User: The target is the endoribonuclease GhoS, with this sequence: MSQSATTCFVVTFRYQEEGLADLAKLTGQLTLQGFVTSVADENGVPHELGSNSFALITPLDQEDVRQLAQKLGQVALGKAPEADIVTYEDYVKRLHTDT

The starting minibinder is: DDDDDDDDDEEEEIRRAFQGFFRIVRIILSLSDDVDEEIIEGARKVRDLASVAERGDVNPDALEEARELIRKLAREVLNN

In silico complex, binder last:
Amino acid sequence: MSQSATTCFVVTFRYQEEGLADLAKLTGQLTLQGFVTSVADENGVPHELGSNSFALITPLDQEDVRQLAQKLGQVALGKAPEADIVTYEDYVKRLHTDT
Amino acid sequence: DDDDDDDDDEEEEIRRAFQGFFRIVRIILSLSDDVDEEIIEGARKVRDLASVAERGDVNPDALEEARELIRKLAREVLNN
Repeated sequence: MSQSATTCFVVTFRYQEEGLADLAKLTGQLTLQGFVTSVADENGVPHELGSNSFALITPLDQEDVRQLAQKLGQVALGKAPEADIVTYEDYVKRLHTDT
Repeated sequence: DDDDDDDDDEEEEIRRAFQGFFRIVRIILSLSDDVDEEIIEGARKVRDLASVAERGDVNPDALEEARELIRKLAREVLNN
């Protein structure tokens, strides 16, 4: 059984920021639940995710993770944010393509 | 011989998968306003499956069973 059981996803939130504390609330809620704000590459070098972006290694499907993360963001912010999700692999590809 | 690296890697990947399952169960519980007995039973089942995996009984059927169970629980919370 050498196949991967989990995938690393990156969720990016978008919302109307109403104060400096919104990012802190979001970050606190997401990191409490195991999301991280940086991901190490194959060489062990950490890469900070963009603002409002959080990663999770999980066995769940991509859409399920997006919806759960969106609910966590709603709890943190008191308002429903938009949540977009990609795999970490695709996230990295987008960075290289934009350079 | 010390040629257990492949088994250790597979076992570690399965442990990581069940740690990910526990993380999702915590999220589901944190989002539930009601302590639903179905959610509690689902969380207990995931814990039981993880116990089997931790004893070295690597079983891909157990991973798939846990994944489907967690998806069911997640959909219940998302639909409420």

Where do they meet?

Reply: Binder helices 1 and 3 face target residues Ser4 and Ala5, the region around Gln33, the Pro59–Asp61 loop, and the helix bearing Leu68 and Leu72. All structures and outcomes here are computed predictions, with no experimental measurement behind them.

User: Take the binder mutant Glu13→Arg/Arg26→Glu/Arg67→Gln. Glu13 hydrogen-bonds to target Ser4 and Ala5, Arg26 grazes target Leu32 and Gln33, and Arg67 bonds to the target backbone at Ala5 and Pro59. What happens?

Reply: The predicted effect is strongly negative, and the starting design remains the parent sequence. No reliable placement emerges, so new contacts are unknown. Disturbing the hydrogen bonds of Glu13 and Arg67 together may be responsible.

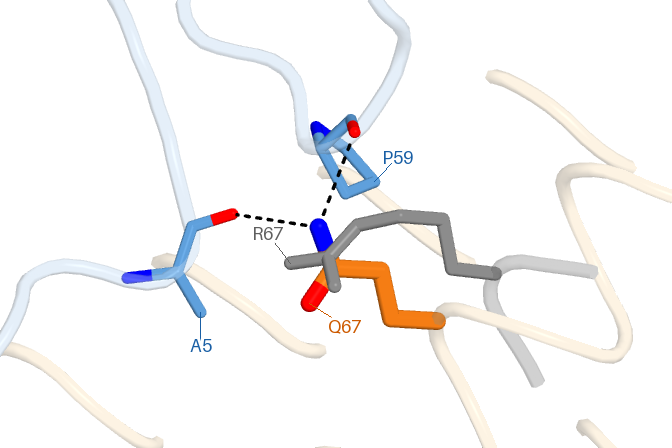
Arg67→Gln near target Ala5 and Pro59, with the old side chain gray, the new one orange and target residues blue. Here and below, any dashes link polar atoms that lie close in one sampled model; some don't hold up in repeat predictions, and the text doesn't count them.

User: What about Ile24→Thr? The isoleucine rests against target Leu60.

Reply: This edit is predicted to improve binding and enters the parent sequence. Thr24 hydrogen-bonds to target Thr58 while touching Pro59 and Leu60. Threonine keeps a branched shape and adds a hydroxyl, which probably suits this partly polar spot. Elsewhere, binder Phe21 and Ile27 gain contacts, while Arg67 and Ile70 lose some.

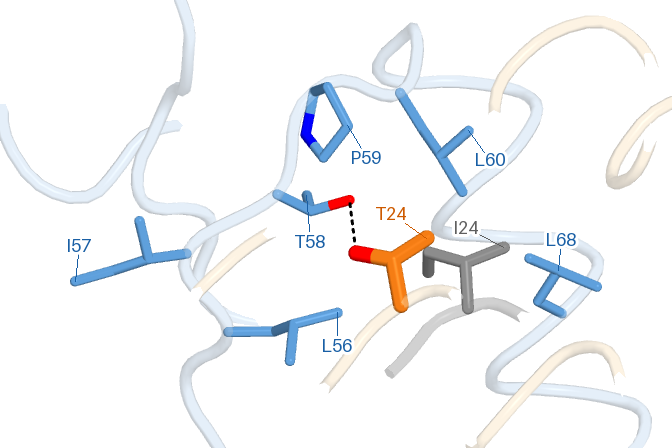
Ile24→Thr beside target Thr58, Pro59 and Leu60.

User: And Ala17→Asp/Phe21→Met/Leu31→Val/Leu78→Lys? On the target, Ala17 skims Ala5 and Thr6, Phe21 meets Thr6 and Pro59, Leu31 covers Leu68, Lys71 and Leu72, and Leu78 lies along Asp64, Gln67, Leu68 and Lys71.

Reply: These edits are expected to hurt and are dropped. Asp17 bonds to target Thr6, Met21 keeps the same partners, and Lys78 forms a salt bridge with target Asp64. However, Val31 and Lys78 both lose target Leu68, and binder Arg71 loses its bridge to Asp61. The new polar links may not repay the lost hydrophobic cover.

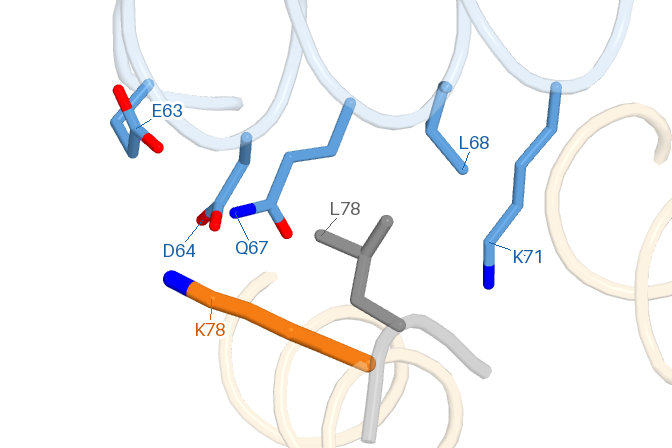
Leu78→Lys near target Asp64, Gln67, Leu68 and Lys71.

User: How does Arg26→Tyr/Ile27→Leu/Arg67→Lys/Arg75→Glu fare? Arg26 is peripheral, while Ile27 nestles among target Gln33, Phe35, Leu56, Leu68 and Leu72. Arg67 touches target Ala5 and Pro59, and Arg75 pairs with target Asp61 and Asp64.

Reply: The mutant is predicted to impair binding, so the parent sequence stays. On the target, Tyr26 meets Gln33, Leu27 retains only Leu68 and Leu72, and Lys67 only Pro59. Glu75 puts a negative charge near target Asp64. Repulsion in place of salt bridges is a plausible cause, as is the poorer fit at 27.

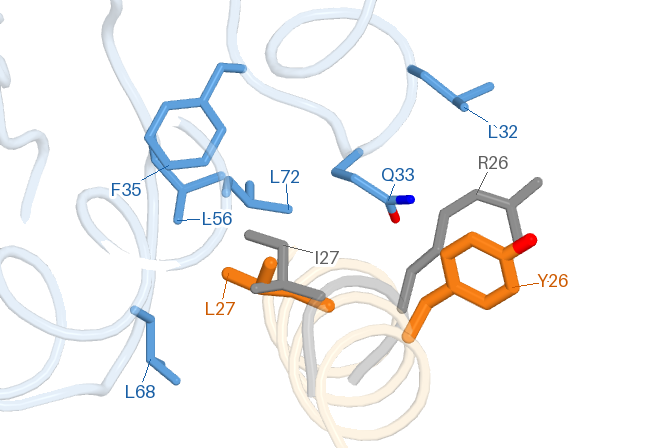
Ile27→Leu and Arg26→Tyr near target Gln33, Phe35, Leu56, Leu68 and Leu72.

User: Consider Leu63→Phe/Ile70→Phe/Arg71→Phe. Leu63 touches target Ala5 and Ile70 target Pro59. Arg71 bonds to the target's Pro59 backbone, leans on Leu60 and pairs with Asp61.

Reply: A large negative effect is predicted, and none is kept. The binder's position becomes uncertain. Phenylalanine cannot supply arginine's polar bonds, and the added rings may crowd the target loop.

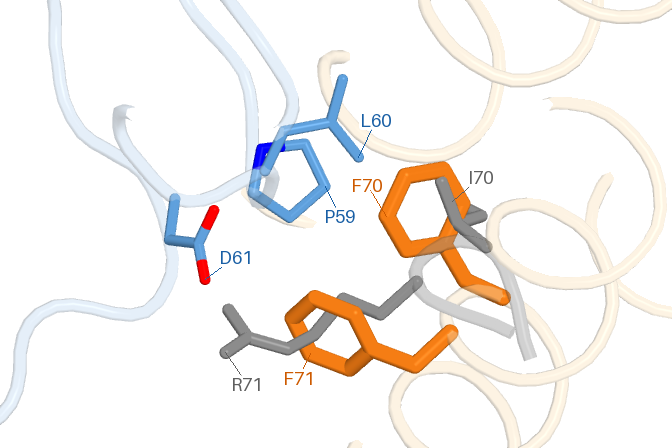
Arg71→Phe and Ile70→Phe by target Pro59, Leu60 and Asp61.

User: What of Arg26→Thr/Ile27→Leu/Leu31→Ile/Ala74→Leu? Arg26 sits at the rim, Ile27 and Leu31 share target Leu68 and Leu72, and Ala74 touches target Leu60.

Reply: This combination is expected to hurt badly and is discarded. There is no dependable complex to inspect. The edits at 27, 31 and 74 stay hydrophobic, so altered branching or extra bulk may be the problem.

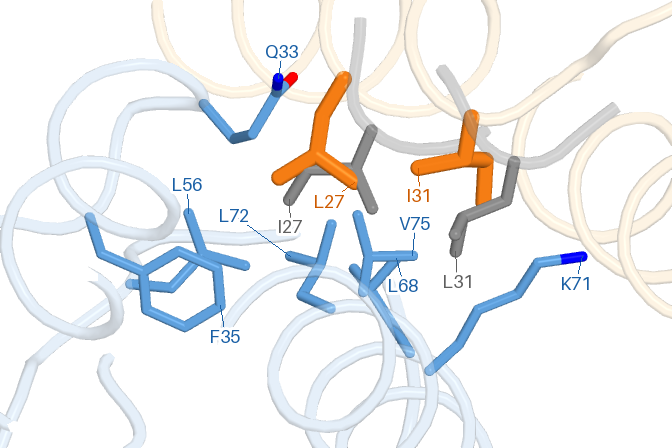
Ile27→Leu and Leu31→Ile near target Leu56, Leu68, Lys71 and Leu72.

User: And Asp1→Ser/Ala17→Ile/Ser30→Phe? Asp1 has no lasting target contact, Ala17 skims target Ala5 and Thr6, and Ser30 just reaches target Gln33 and Leu72.

Reply: The predicted effect is positive, and all three join the parent sequence. Ser1 stays free, Ile17 settles against target Ala5, and Phe30 spreads over target Gln29, Gln33, Leu72 and Val75. The larger side chains probably bury surface that the small ones leave exposed, though their shares cannot be separated.

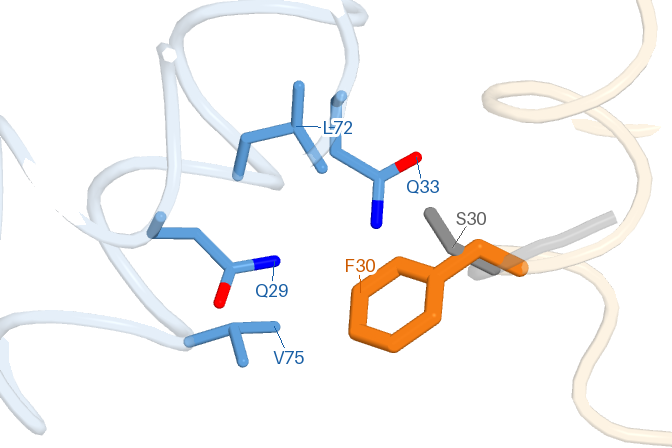
Ser30→Phe with target Gln29, Gln33, Leu72 and Val75.

User: How about Ile17→Thr/Ile27→Phe/Ala74→Leu? Their target partners are Ala5 for Ile17, Gln33, Leu68 and Leu72 for Ile27, and Leu60 for Ala74.

Reply: These edits are predicted to impair binding severely, and the parent sequence holds. No convincing arrangement appears. Both mutants carrying Leu74 fare this way, hinting at little room beside target Leu60, although Phe27 could also crowd the interface and Thr17 offers less hydrophobic surface.

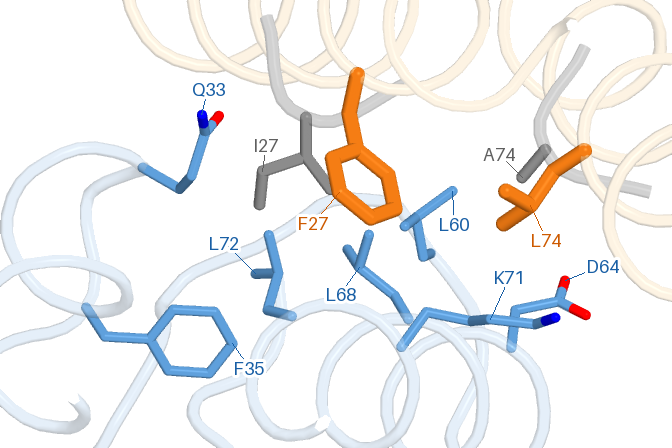
Ile27→Phe and Ala74→Leu near target Gln33, Leu60, Leu68 and Leu72.

User: What does Lys72→Arg do? This binder lysine has no stable target partner.

Reply: The predicted effect is neutral, and Lys72 stays. Arginine finds no partner either, and preserving the charge away from the interface presumably changes little.

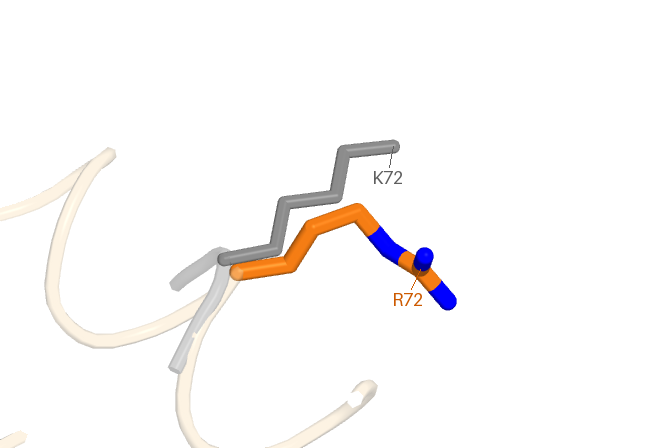
Lys72→Arg, with no target residue close enough to be drawn.

User: Take Gly20→Ala/Arg67→Lys. Gly20 brushes target Ile57 and Pro59, and Arg67 lies against target Ala5 and Pro59.

Reply: The pair is expected to help and is carried forward. Ala20 rests on target Ile57, and Lys67 bonds to the backbone of target Ser4. Alanine's methyl may fill a small gap while steadying the helix. Lys67 also appears in an earlier unfavorable mutant, so its own value is unclear.

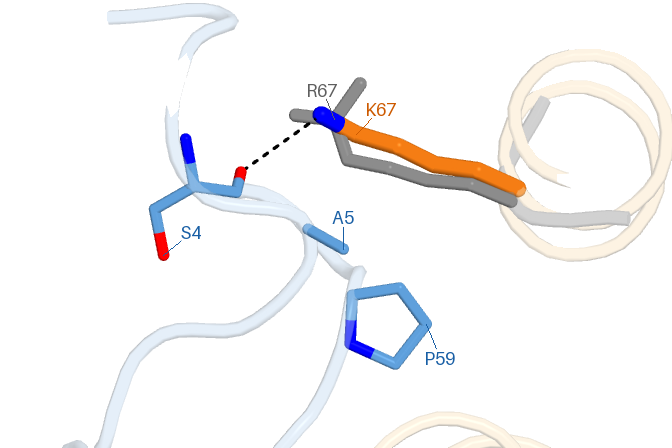
Arg67→Lys near target Ser4, Ala5 and Pro59.

User: And Thr24→Asn/Lys67→Trp/Arg71→Tyr? These residues hydrogen-bond to target Thr58, Ser4 and Pro59, respectively, and Thr24 and Arg71 also touch target Leu60.

Reply: The predicted effect is heavily negative, leaving the parent sequence unchanged. Asn24 bonds to target Ile57 and Thr58 but leaves Pro59 and Leu60. Trp67 meets target Thr6 and Pro59, and Tyr71 keeps only Leu60. Binder Ile17 and Phe21 lose their contacts, suggesting that the aromatics lever helix 1 away.

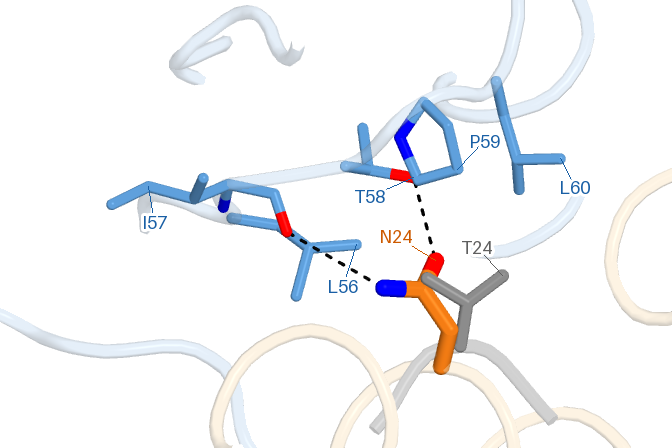
Thr24→Asn beside target Ile57, Thr58, Pro59 and Leu60.

User: What about Thr24→Phe/Ile27→Gly/Ile70→Val? Thr24 holds target Thr58, Pro59 and Leu60, Ile27 contacts target Gln33, Leu56, Leu68 and Leu72, and Ile70 touches target Pro59.

Reply: This mutant is expected to hurt and is set aside. The binder shifts. Phe24 lies on target Leu68 and bonds through its backbone to Gln33, Gly27 hardly reaches the target, and Val70 keeps Pro59. The ring probably makes up for neither the lost Thr58 bond nor the missing isoleucine.

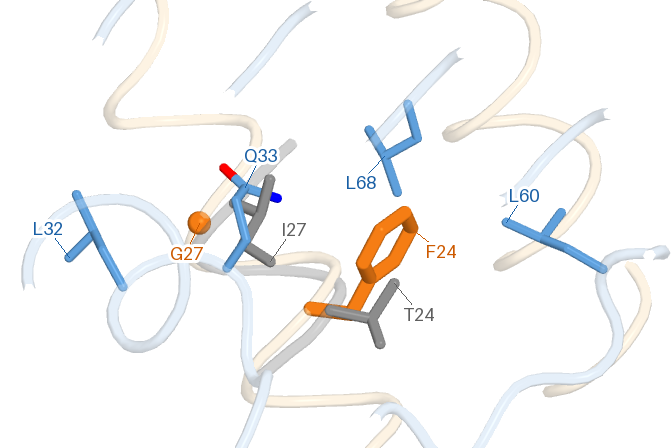
Thr24→Phe and Ile27→Gly near target Gln33, Leu60 and Leu68, with the old binder laid onto the new pose.

User: Consider Asp6→Ala/Phe22→Arg/Arg23→Gln/Asn80→Gln. Of these, only Arg23 meets the target, lightly, at Gln33 and Gly34.

Reply: Binding is predicted to improve, and the parent sequence takes all four. Gln23 fits against target Gln33 and Gly34, bonding to the Gln33 backbone, while the other three stay clear. Binder Arg26 gains a bond to the target's Leu32 backbone, though Ile27 loses Leu68. Glutamine's shorter reach may suit this edge, but its contribution is not isolated.

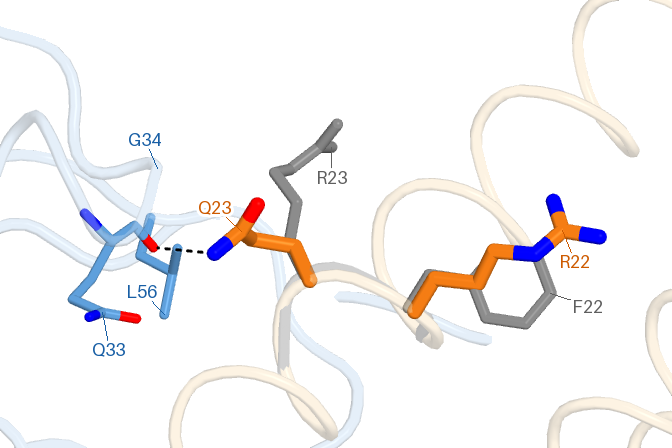
Arg23→Gln and Phe22→Arg near target Gln33, Gly34 and Leu56.

User: What happens with Arg26→Glu alone, given that arginine's bond to target Leu32?

Reply: Predicted binding is essentially unchanged, and Arg26 remains. Glu26 only grazes target Gln33, so the bond seems dispensable. This also suggests that the first mutant's trouble lies in its other edits.

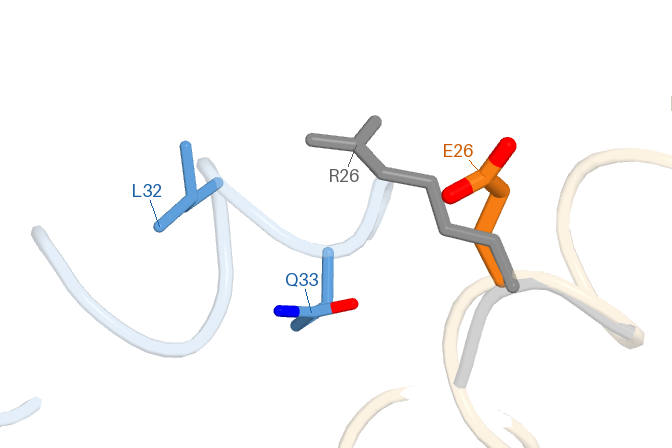
Arg26→Glu beside target Leu32 and Gln33.

User: And Ile27→Thr/Arg75→Leu? Ile27 touches target Gln33, Leu56 and Leu72, and Arg75 bridges to target Asp61 and Asp64.

Reply: The predicted effect is negative, so neither is adopted. Thr27 bonds to target Gln33 and touches Leu68 and Leu72 but loses Leu56. Leu75 scarcely reaches target Asp64. Losing the salt bridges likely costs something, as may putting a hydroxyl among leucines.

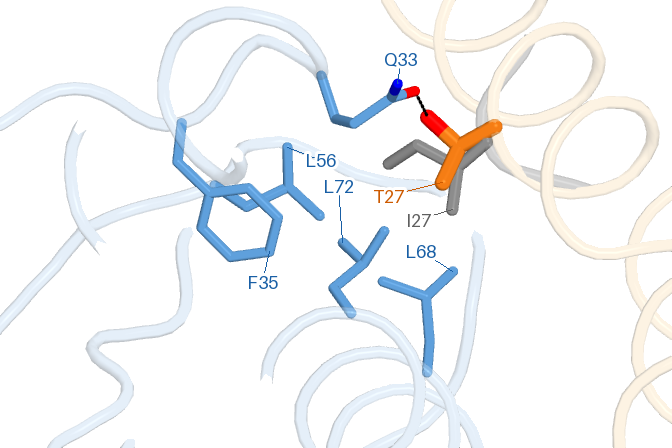
Ile27→Thr among target Gln33, Phe35, Leu56, Leu68 and Leu72.

User: How does Asp8→Arg/Ser32→Ala/Ser51→Asp fare? None of these binder residues has a steady target contact.

Reply: They are expected to help and become part of the parent sequence. The replacements also stay off the target, and binder Arg26 loses its bond to Leu32. The contacts do not explain the gain.

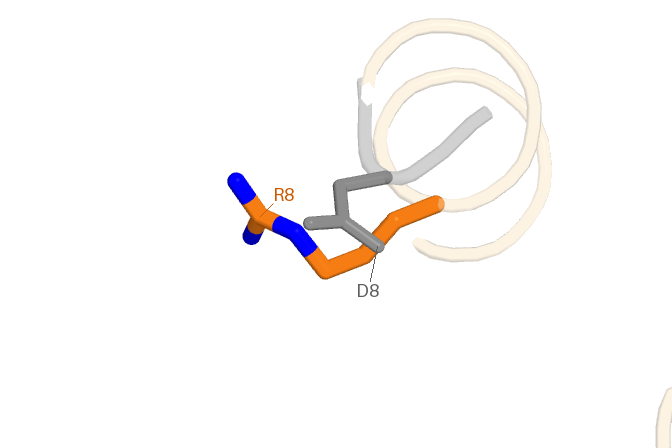
Asp8→Arg, with no target residue near enough to be shown.

User: What of Thr24→Ser/Ile27→Asn/Phe30→Val/Arg75→Lys? On the target, Thr24 holds Thr58, Pro59 and Leu60, Ile27 meets Gln33 and Leu56, Phe30 covers Gln29, Gln33, Leu72 and Val75, and Arg75 pairs with Asp61 and Asp64.

Reply: This set is predicted to impair binding and is not kept. Ser24 retains the bond to target Thr58, and Lys75 the salt bridges. Asn27 bonds to the target's Gln33 backbone and touches Leu68, while Val30 keeps only Gln33. Binder positions 24, 71 and 74 all lose target Leu60. With polar links preserved, reduced hydrophobic contact is the likely cost.

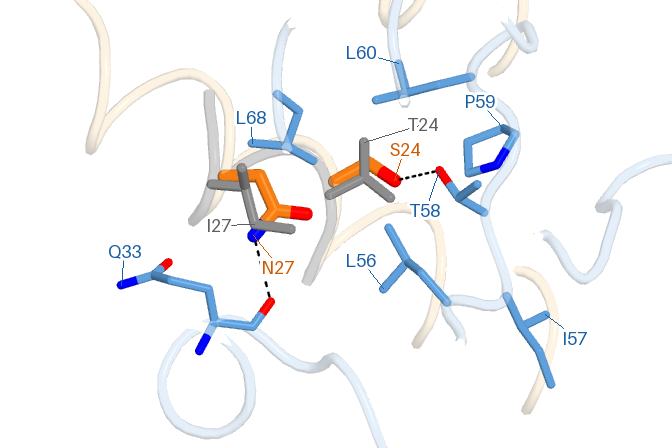
Thr24→Ser and Ile27→Asn near target Gln33, Leu56, Thr58 and Leu60.

User: Which design comes out best?

Reply: The parent sequence that takes up Asp8→Arg/Ser32→Ala/Ser51→Asp has a confidently modelled interface and is predicted to bind far better than the start: SDDDDADRDEEEEIRRIFQAFRQTVRIILFLADDVDEEIIEGARKVRDLADVAERGDVNPDALEEAKELIRKLAREVLNQ

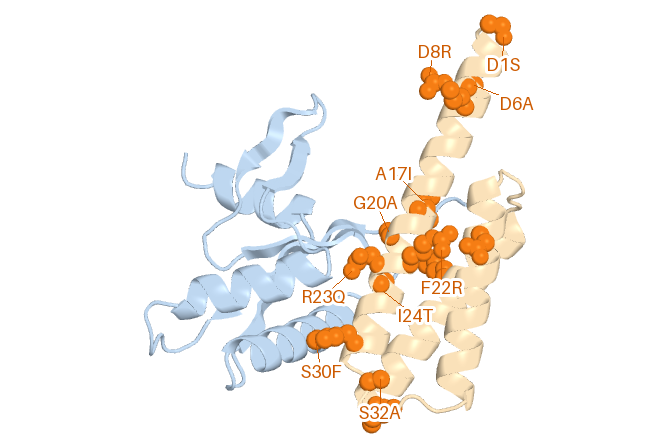
The whole final complex, with the target pale blue, the binder pale orange and side chains that differ from the start as orange spheres.

User: So what does this target want from a binder?

Reply: The predictions favor hydrophobic contact framed by well-placed polar groups. On binder helix 1, Thr24 has the clearest support, offering a hydroxyl to target Thr58 and carbon to Pro59 and Leu60. Ile27, Phe30 and Leu31 cover the target surface around Gln33, Leu56, Leu68 and Leu72. Hydrophobic Ile17 and Phe21, small Ala20 and hydrogen-bonding Gln23 extend that face.

On binder helix 3, they favor Ile70 against target Pro59, Arg71 at its backbone, small Ala74 beside Leu60, a positive charge at 75 for Asp61 and Asp64, and Leu78 over Leu68.

They disfavor aromatics at binder positions 67, 70 and 71, bulk at 74, losing the positive charge at 75, and trading hydrophobic cover for polar bonds. Every mutant replacing Ile27 is also predicted to bind less well. These cautions come from combined edits, so each is an inference.